Engineering an antibody Fv against a Pseudomonas peptidase inhibitor I78 family protein

The target is a peptidase inhibitor I78 family protein from Pseudomonas, or possibly one domain of it: MREDDPARFGPFSLTRKISMTNEEVLQTLAHLVGTRYVPELKGTICALTGRTRVVGPNEMSTRDYDAERIQIKADADLMIQSFAFN

The starting antibody Fv is: VH: QVQLQQSGPRLVRPSQTLSLTCAISGDSVSATNRLWSWIRQSPSRGLEWLGRTFYQSQWLNDYAVSVKSRITVNPDTSRNQFTLQLNSVTPEDTALYYCARNINKGNSPRPGFAYWGQGTLVTVSS VL: QSALTQPASVSGSPGQSITISCTGTSSEFGGDFEVSWYQQHPDKAPKVLLYEVSKRPSGVSSRFSGSKSGNTASLTISGLQAEDQADYHCSSRSIFGRWVFGGGTKLTVL

Co-folded model of the target and the binder:
């Protein structure tokens, strides 16, 4: 078996000038809900979404507002519960 | 107490859309941390997870790569049910189809697919 | 979609112990603890026997035990009984959060 396309959308076309919306990000990352967080996952999330600012569940972030920054929410067992934007 | 009751046609012609419904009692389709899945079983492939729908601030989906281009799993909150649509079926889609529930809550026991529908044998002929 | 590898069949006599293996790749075993086993009698839906590798739901006999070493999970049935004759399926959740099942093992009690 091969897992080869976790995102719903392919690469952006030459006519597209707007990054993925937050709703599209949530759908792109849906397969990760309920899996265990590891720090290497941040790079994967950046690659899948095109976002550059991703904060892990036990990491401090800057206090600025950033509607495109992805916050990974996990429980005490590091099981991913959701993703938020701020 | 949770029960899953399936319905839908048993015979589908090639190239048509296979549609099945799973009615839920004892739980809510929109409850958080519930994963509502379709799984099928055939002699040649055994059990095969097809996809899920779940609610996390919005309705989300995740599908097996093998069927991703043809599958849709939708909730119906007004009837407390969820559905499977599988487009462009071939005889290779002939199988016993199950709906099932799992959970993704990390601090609770995660007992696998503990609740299954009764199964619907769908034949895709010709 | 690939499947985890299980033997096609296994047999044993009443009172014996048998073990059914379930082997996959590291990507198929994405969480070390997310292995489940299901028992399926003819014309019935699968029933969970074990979850999280070795945990038993309420009502499942302690004759059923599970383990995992590397990329191989095992179900052991001790004190084999006639009613244990059934199909047995393993499953895991991959690193992509999707479920993968084994091909199933038919257990015959002789």
């Amino acid at each position: 078996m091969r897992e080869d396309d976790p995102a719903r959308f392919g690469p952006f076309s030459l006519t597209r000038k707007i990054s993925m919306t937050n709703e599209e990000v949530l759908q792109t990352l849906a397969h990760l809900v309920g899996t265990r967080y590891v720090p290497e996952l941040k790079g994967t999330i950046c690659a899948l979404t095109g976002r550059t600012r991703v904060v892990g569940p036990n990491e401090m972030s800057t206090r600025d507002y950033d509607a495109e920054r992805i916050q990974i929410k996990a429980d005490a067992d590091l099981m991913i519960q959701s993703f938020a934007f701020n | 107490q949770v029960q899953l009751q399936q319905s839908g046609p048993r015979l589908v012609r090639p190239s048509q859309t296979l549609s099945l419904t799973c009615a839920i009692s004892g739980d809510s389709v929109s409850a958080t941390n519930r994963l509502w899945s379709w799984i099928r079983q055939s002699p040649s492939r055994g059990l095969e997870w097809l996809g899920r729908t779940f609610y996390q601030s919005q309705w989300l989906n995740d599908y097996a790569v093998s069927v991703k281009s043809r599958i849709t799993v939708n909730p119906d909150t007004s009837r407390n049910q969820f559905t499977l649509q599988l487009n462009s079926v071939t005889p290779e889609d002939t199988a016993l189809y199950y709906c099932a529930r799992n959970i993704n809550k990390g601090n609770s026991p995660r007992p696998g697919f503990a609740y299954w529908g009764q199964g619907t044998l769908v034949t895709v002929s010709s | 979609q690939s499947a985890l590898t299980q033997p096609a069949s296994v047999s044993g006599s009443p009172g014996q112990s048998i073990t059914i293996s379930c082997t996959g790749t590291s990507s198929e075993f994405g969480g070390d603890f997310e292995v489940s086993w299901y028992q399926q009698h003819p014309d019935k839906a699968p029933k969970v026997l074990l979850y999280e590798v070795s945990k038993r739901p309420s009502g499942v006999s302690s004759r059923f035990s599970g383990s995992k070493s590397g990329n191989t999970a095992s179900l052991t049935i001790s004190g084999l009984q006639a009613e244990d004759q059934a199909d047995y399926h393993c499953s895991s959740r991959s690193i992509f959060g999707r479920w993968v099942f084994g091909g199933g093992t038919k257990l015959t009690v002789l």

Numbering runs sequentially along each chain, without an antibody scheme. The site on the target spans a helical face from Glu23 to His31, the loop after it, and a mostly strand region from Asp75 to Phe83. The starting antibody reaches it mainly through CDR-H2. All structures and binding outcomes here are computed from modelled interfaces, not measured. Each variant makes one change to the incumbent, the best design so far.

Light-chain F33L is predicted to be on par with the incumbent and is not kept. The phenylalanine, in CDR-L1, rests against target Met79, whereas leucine makes no lasting contact. That hydrophobic contact appears to contribute little.

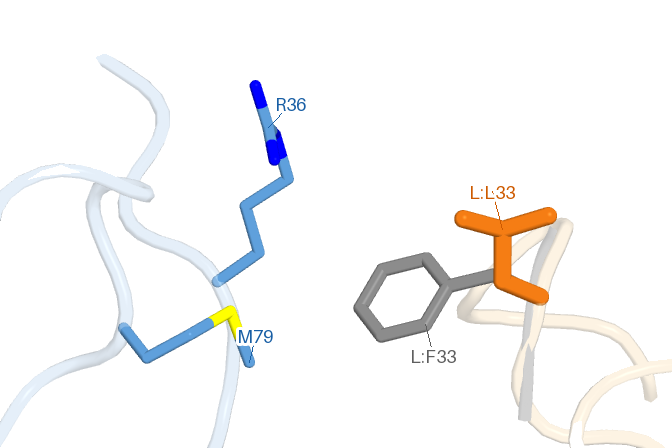
Light-chain F33L, with the old side chain in gray, the new one in orange, and target Arg36 and Met79 in blue. These views use one predicted model apiece and draw its polar contacts as dashes; a bond that most other predictions lack is treated as absent in the text.

With heavy-chain N33H, predicted binding holds steady, and the incumbent stays. The CDR-H1 asparagine only grazes target Gln81, while histidine hydrogen-bonds to it. A new hydrogen bond may gain little when both partners must give up bonds to water.

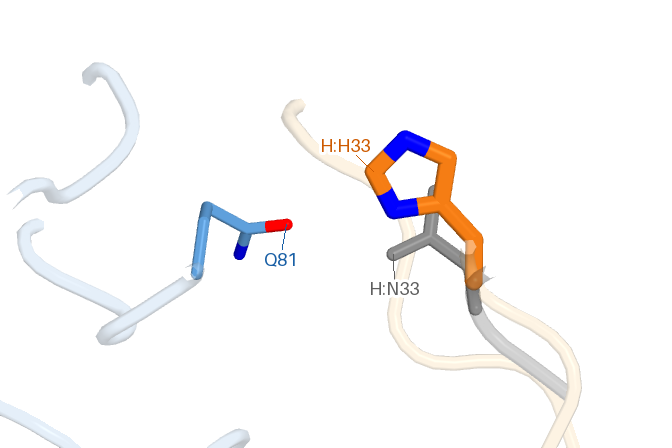
Heavy-chain N33H beside target Gln81.

The heavy-chain L60F change hurts predicted binding and is dropped. This CDR-H2 leucine lies against Leu26, Gln27 and Ala30 of the target helix. The variant cannot be placed reliably on the target, so a poor fit of the larger ring is only an inference.

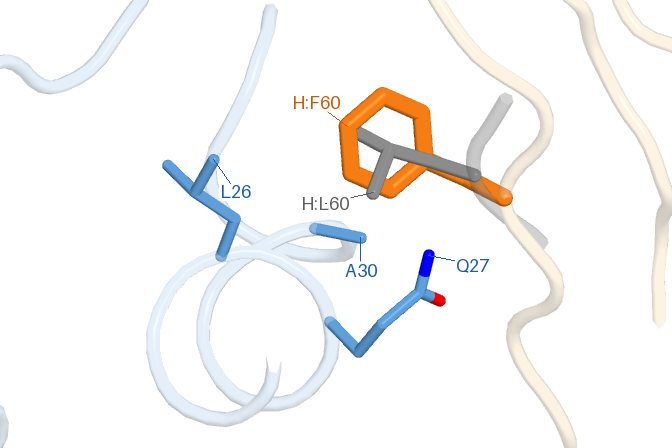
Heavy-chain L60F with target Leu26, Gln27 and Ala30.

For heavy-chain L60V, computed binding is sharply down, and leucine stays. Again no trustworthy pose emerges. Valine is shorter and branches nearer the backbone, so it may fail to reach the helix surface that leucine covers.

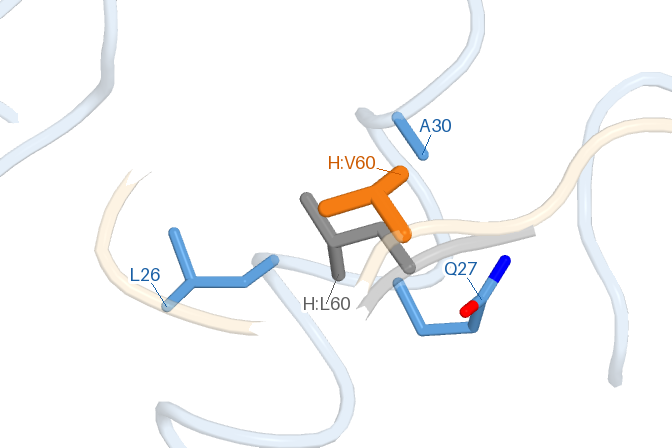
Heavy-chain L60V laid onto the earlier design's pose, with target Leu26, Gln27 and Ala30.

Heavy-chain Q58Y is expected to bind about as well as the incumbent and is not adopted. The CDR-H2 glutamine hydrogen-bonds to the backbone of target Glu23 and leans on target Leu26. Tyrosine gives up the bond but packs against both residues, and heavy-chain Arg52 gains a bond to the backbone of target Ala30. The gains plausibly offset the loss.

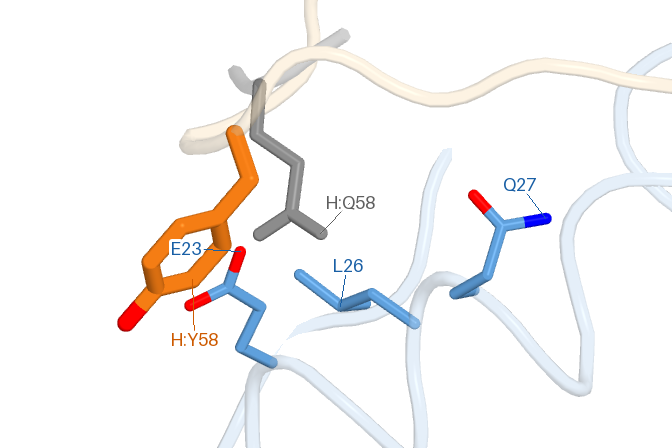
Heavy-chain Q58Y with target Glu23, Leu26 and Gln27.

With heavy-chain P109L, predicted binding improves, and this variant becomes the incumbent. Neither residue at this CDR-H3 position makes steady contact with the target. Elsewhere, hydrogen bonds appear from heavy-chain Arg52 to the backbone of target Ala30 and from heavy-chain Asn104 to target Gln81. Proline restricts the backbone, so replacing it may let the loop settle more favorably.

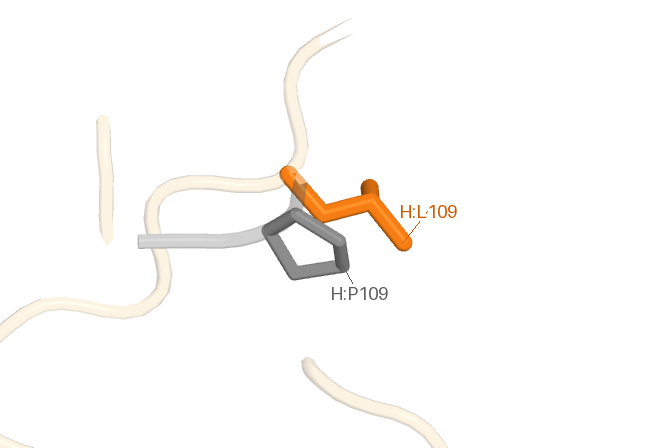
Heavy-chain P109L, with no target residue near enough to draw.

The heavy-chain Q58R change hurts modelled binding and is set aside. Arginine keeps the packing that glutamine now has against target Glu23 and Leu26, and trades the bond to the Glu23 backbone for a salt bridge. Heavy-chain Asn107 and Arg110 gain contacts with target Asp77 and Gly34, respectively. However, heavy-chain Arg52 loses its bonds to the backbone of target Ala30 and Val33, and heavy-chain Gln56 leaves target Ser82. The charge pair seems to come at the expense of the wider interface.

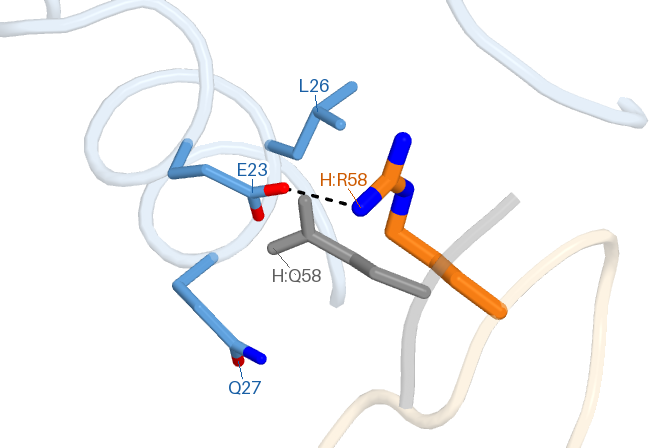
Heavy-chain Q58R with target Glu23, Leu26 and Gln27.

For heavy-chain N61Q, predicted binding is flat, and the incumbent stands. This CDR-H2 position bonds to target Gln27 through its own backbone, which either residue can do. Heavy-chain Ser108 gains a backbone hydrogen bond to target Asp77, while heavy-chain Gln56 loses its packing against target Ser82.

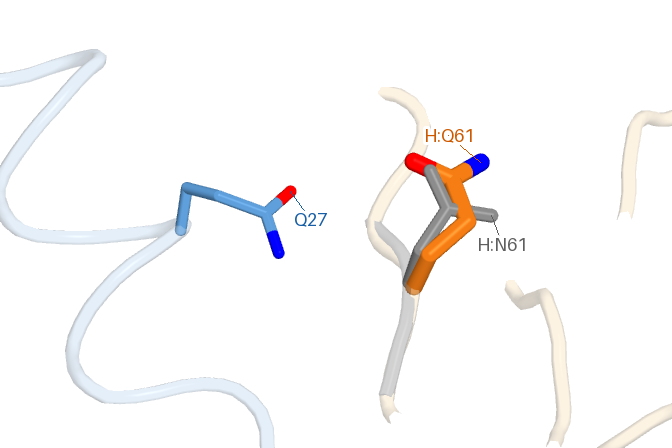
Heavy-chain N61Q beside target Gln27.

Heavy-chain R110V is predicted to be a poorer binder than the incumbent and is discarded. The CDR-H3 arginine forms salt bridges with target Asp75 and Asp77 and lies against target Met79. Short, uncharged valine keeps none of these contacts. Heavy-chain Arg52 and Asn104 also lose bonds to the target backbone, suggesting that the grip on this acidic patch steadies other contacts.

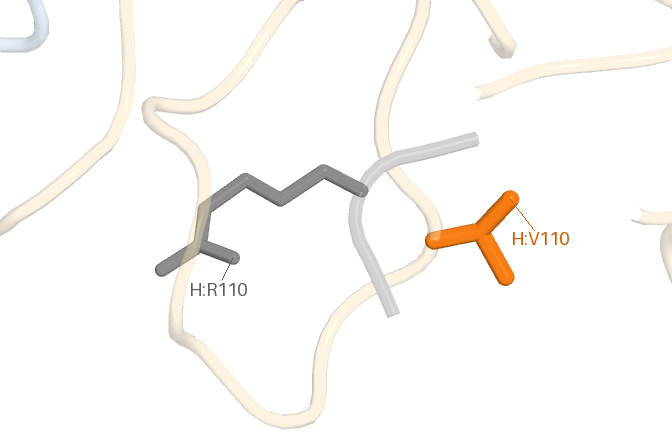
Heavy-chain R110V, with the old binder laid onto the new pose and no target residue near enough to draw.

With heavy-chain N107L, computed binding weakens, so asparagine stays. Both residues merely brush target Asp77 from CDR-H3, although heavy-chain Gln56 loses contact with target Ser82. Since the neutral heavy-chain N61Q change shares that loss, the contacts do not explain this result well.

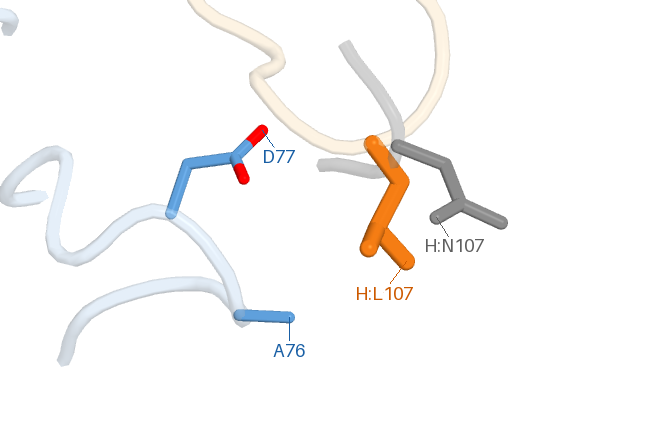
Heavy-chain N107L with target Ala76 and Asp77.

The heavy-chain N102Q change helps predicted binding and joins P109L in the new incumbent. Glutamine keeps the amide and lengthens this CDR-H3 side chain by one methylene group. Neither residue touches the target consistently, so the contacts offer no explanation, though an effect on loop shape is possible.

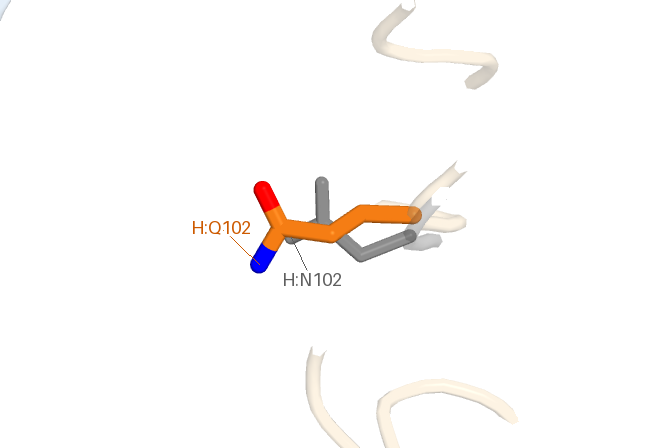
Heavy-chain N102Q, with no target residue near enough to draw.

For heavy-chain Q58V, modelled binding is down, and glutamine is retained. Valine still touches target Glu23 but loses both the bond to its backbone and the packing against target Leu26. Tyrosine lacks that bond at no apparent cost, so valine may simply be too short to compensate through packing.

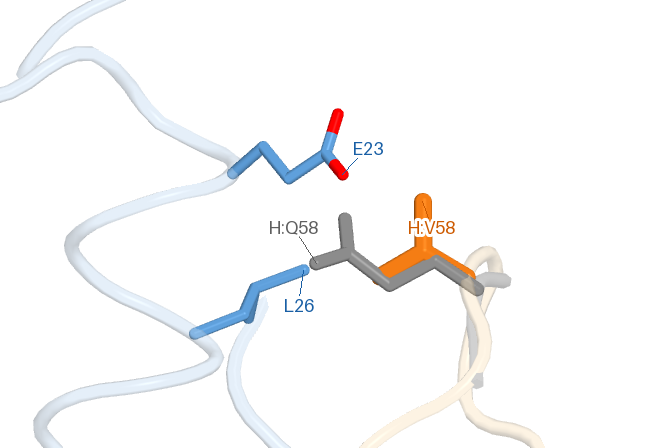
Heavy-chain Q58V with target Glu23 and Leu26.

Heavy-chain F54S is expected to bind far more poorly than the incumbent and is rejected. The CDR-H2 phenylalanine covers target Ala30 and Val33, and the serine variant has no reliable placement. A small polar side chain probably cannot replace a ring on this nonpolar patch.

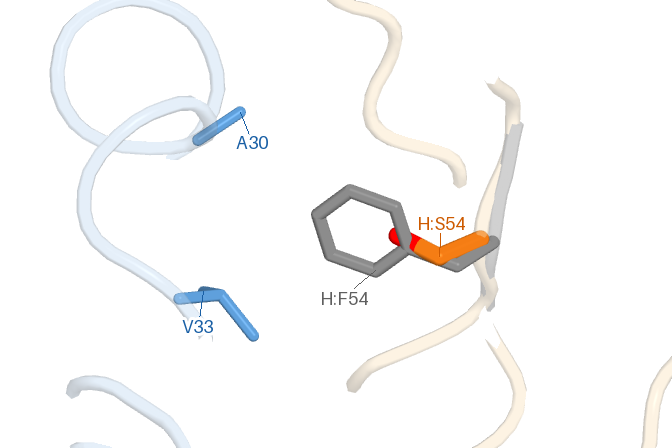
Heavy-chain F54S laid onto the earlier design's pose, with target Ala30 and Val33.

With heavy-chain R52W, predicted binding weakens greatly, and arginine stays. From CDR-H2, it donates hydrogen bonds to the backbone of target Ala30 and Val33. The variant's pose is uncertain, but bulky tryptophan, with a single side-chain donor, seems ill suited to bridging those carbonyls.

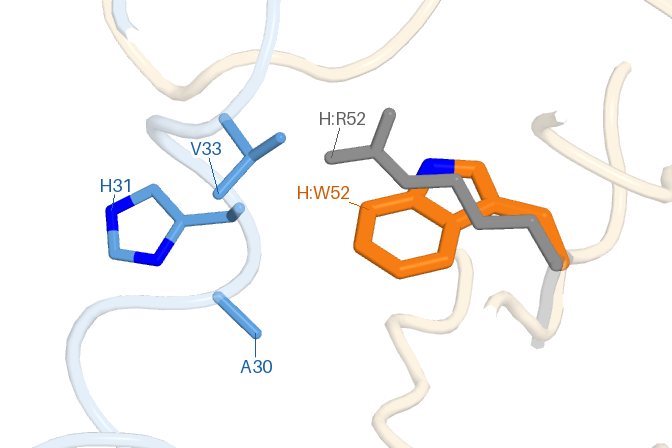
Heavy-chain R52W with target Ala30, His31 and Val33.

The heavy-chain L60M change badly hurts computed binding and is not kept. Methionine meets target Leu26, Gln27 and Ala30 just as leucine does, so the contacts alone do not account for the drop. Its flexible, unbranched side chain may fit less snugly.

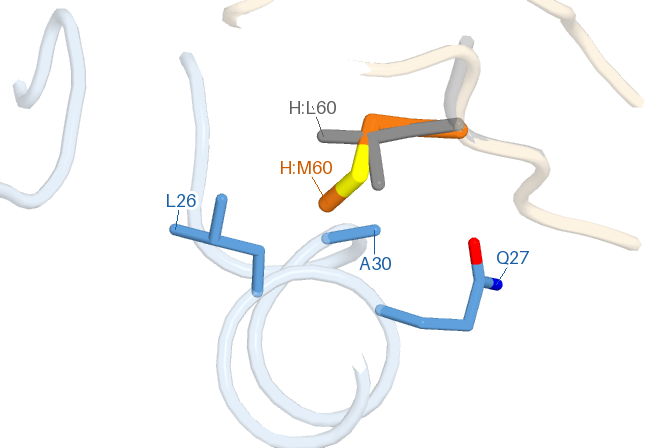
Heavy-chain L60M with target Leu26, Gln27 and Ala30.

For heavy-chain S57R, predicted binding is far down, and serine remains. This CDR-H2 serine just skims target Leu26, and arginine only skims target Leu26 and Phe85. Such faint contacts leave the cause unclear, although a large charged group may be costly beside these hydrophobic residues.

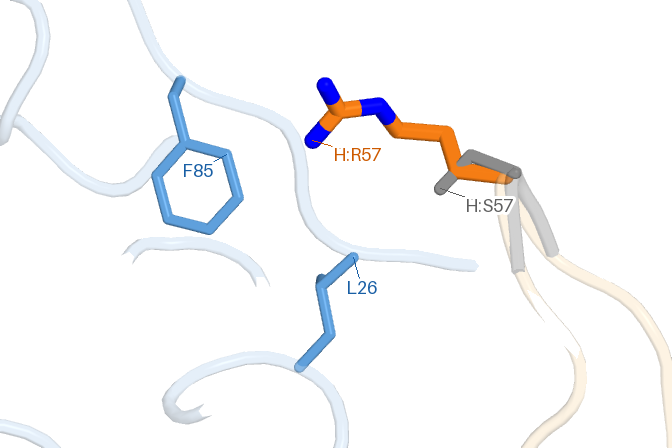
Heavy-chain S57R with target Leu26 and Phe85.

Heavy-chain L60F, now made alongside P109L and N102Q, is predicted to be a far poorer binder than the incumbent and is dropped. The ring keeps leucine's contacts with target Leu26, Gln27 and Ala30. However, heavy-chain Gln56 exchanges its bond to the backbone of target Gln81 for simple packing and leaves target Ser82. Heavy-chain Gln58 shifts its bond from the backbone of target Glu23 to the side chain. Accommodating the ring appears to disturb its neighbors.

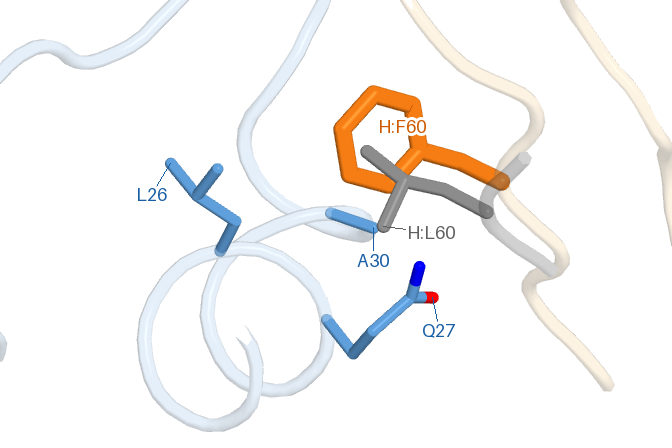
Heavy-chain L60F against target Leu26, Gln27 and Ala30.

The best design carries heavy-chain P109L and N102Q and is predicted to bind far better than the start, with moderate confidence in its modelled interface: VH: QVQLQQSGPRLVRPSQTLSLTCAISGDSVSATNRLWSWIRQSPSRGLEWLGRTFYQSQWLNDYAVSVKSRITVNPDTSRNQFTLQLNSVTPEDTALYYCARQINKGNSLRPGFAYWGQGTLVTVSS VL: QSALTQPASVSGSPGQSITISCTGTSSEFGGDFEVSWYQQHPDKAPKVLLYEVSKRPSGVSSRFSGSKSGNTASLTISGLQAEDQADYHCSSRSIFGRWVFGGGTKLTVL

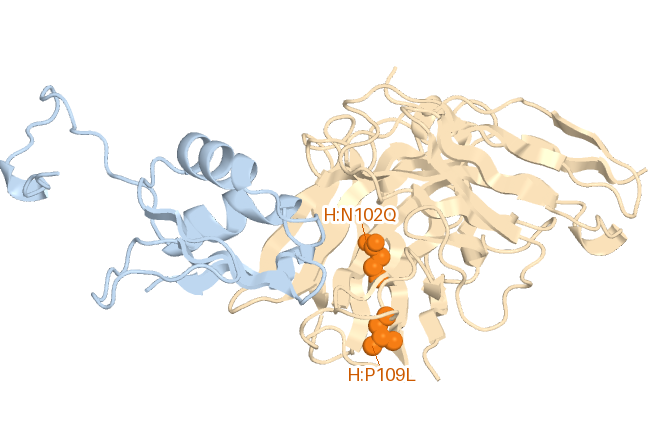
The final complex, with the target in pale blue, the binder in pale orange, and heavy-chain Gln102 and Leu109 as orange spheres.

Against this target, the predictions favor a CDR-H2 closely fitted to the helix and the loop after it. Heavy-chain Phe54 supplies a ring for target Ala30 and Val33, and heavy-chain Arg52 supplies donors for their backbone. Heavy-chain Leu60 is preferred over valine, methionine and phenylalanine, so shape appears to matter beyond hydrophobicity. Heavy-chain position 58 accepts glutamine or tyrosine, both long and uncharged. Heavy-chain Gln56 and Asn104 and light-chain Arg93 also bond to the target backbone, though no variant tests them.

In the heavy-chain CDR-H3, the predictions favor positively charged Arg110 facing target Asp75 and Asp77, together with Gln102 and Leu109, which seem to help indirectly. They disfavor arginine at heavy-chain position 57, arginine or valine at 58, and leucine at 107. More broadly, they argue against gaining a new contact at the cost of established hydrogen bonds to the target backbone elsewhere in the interface.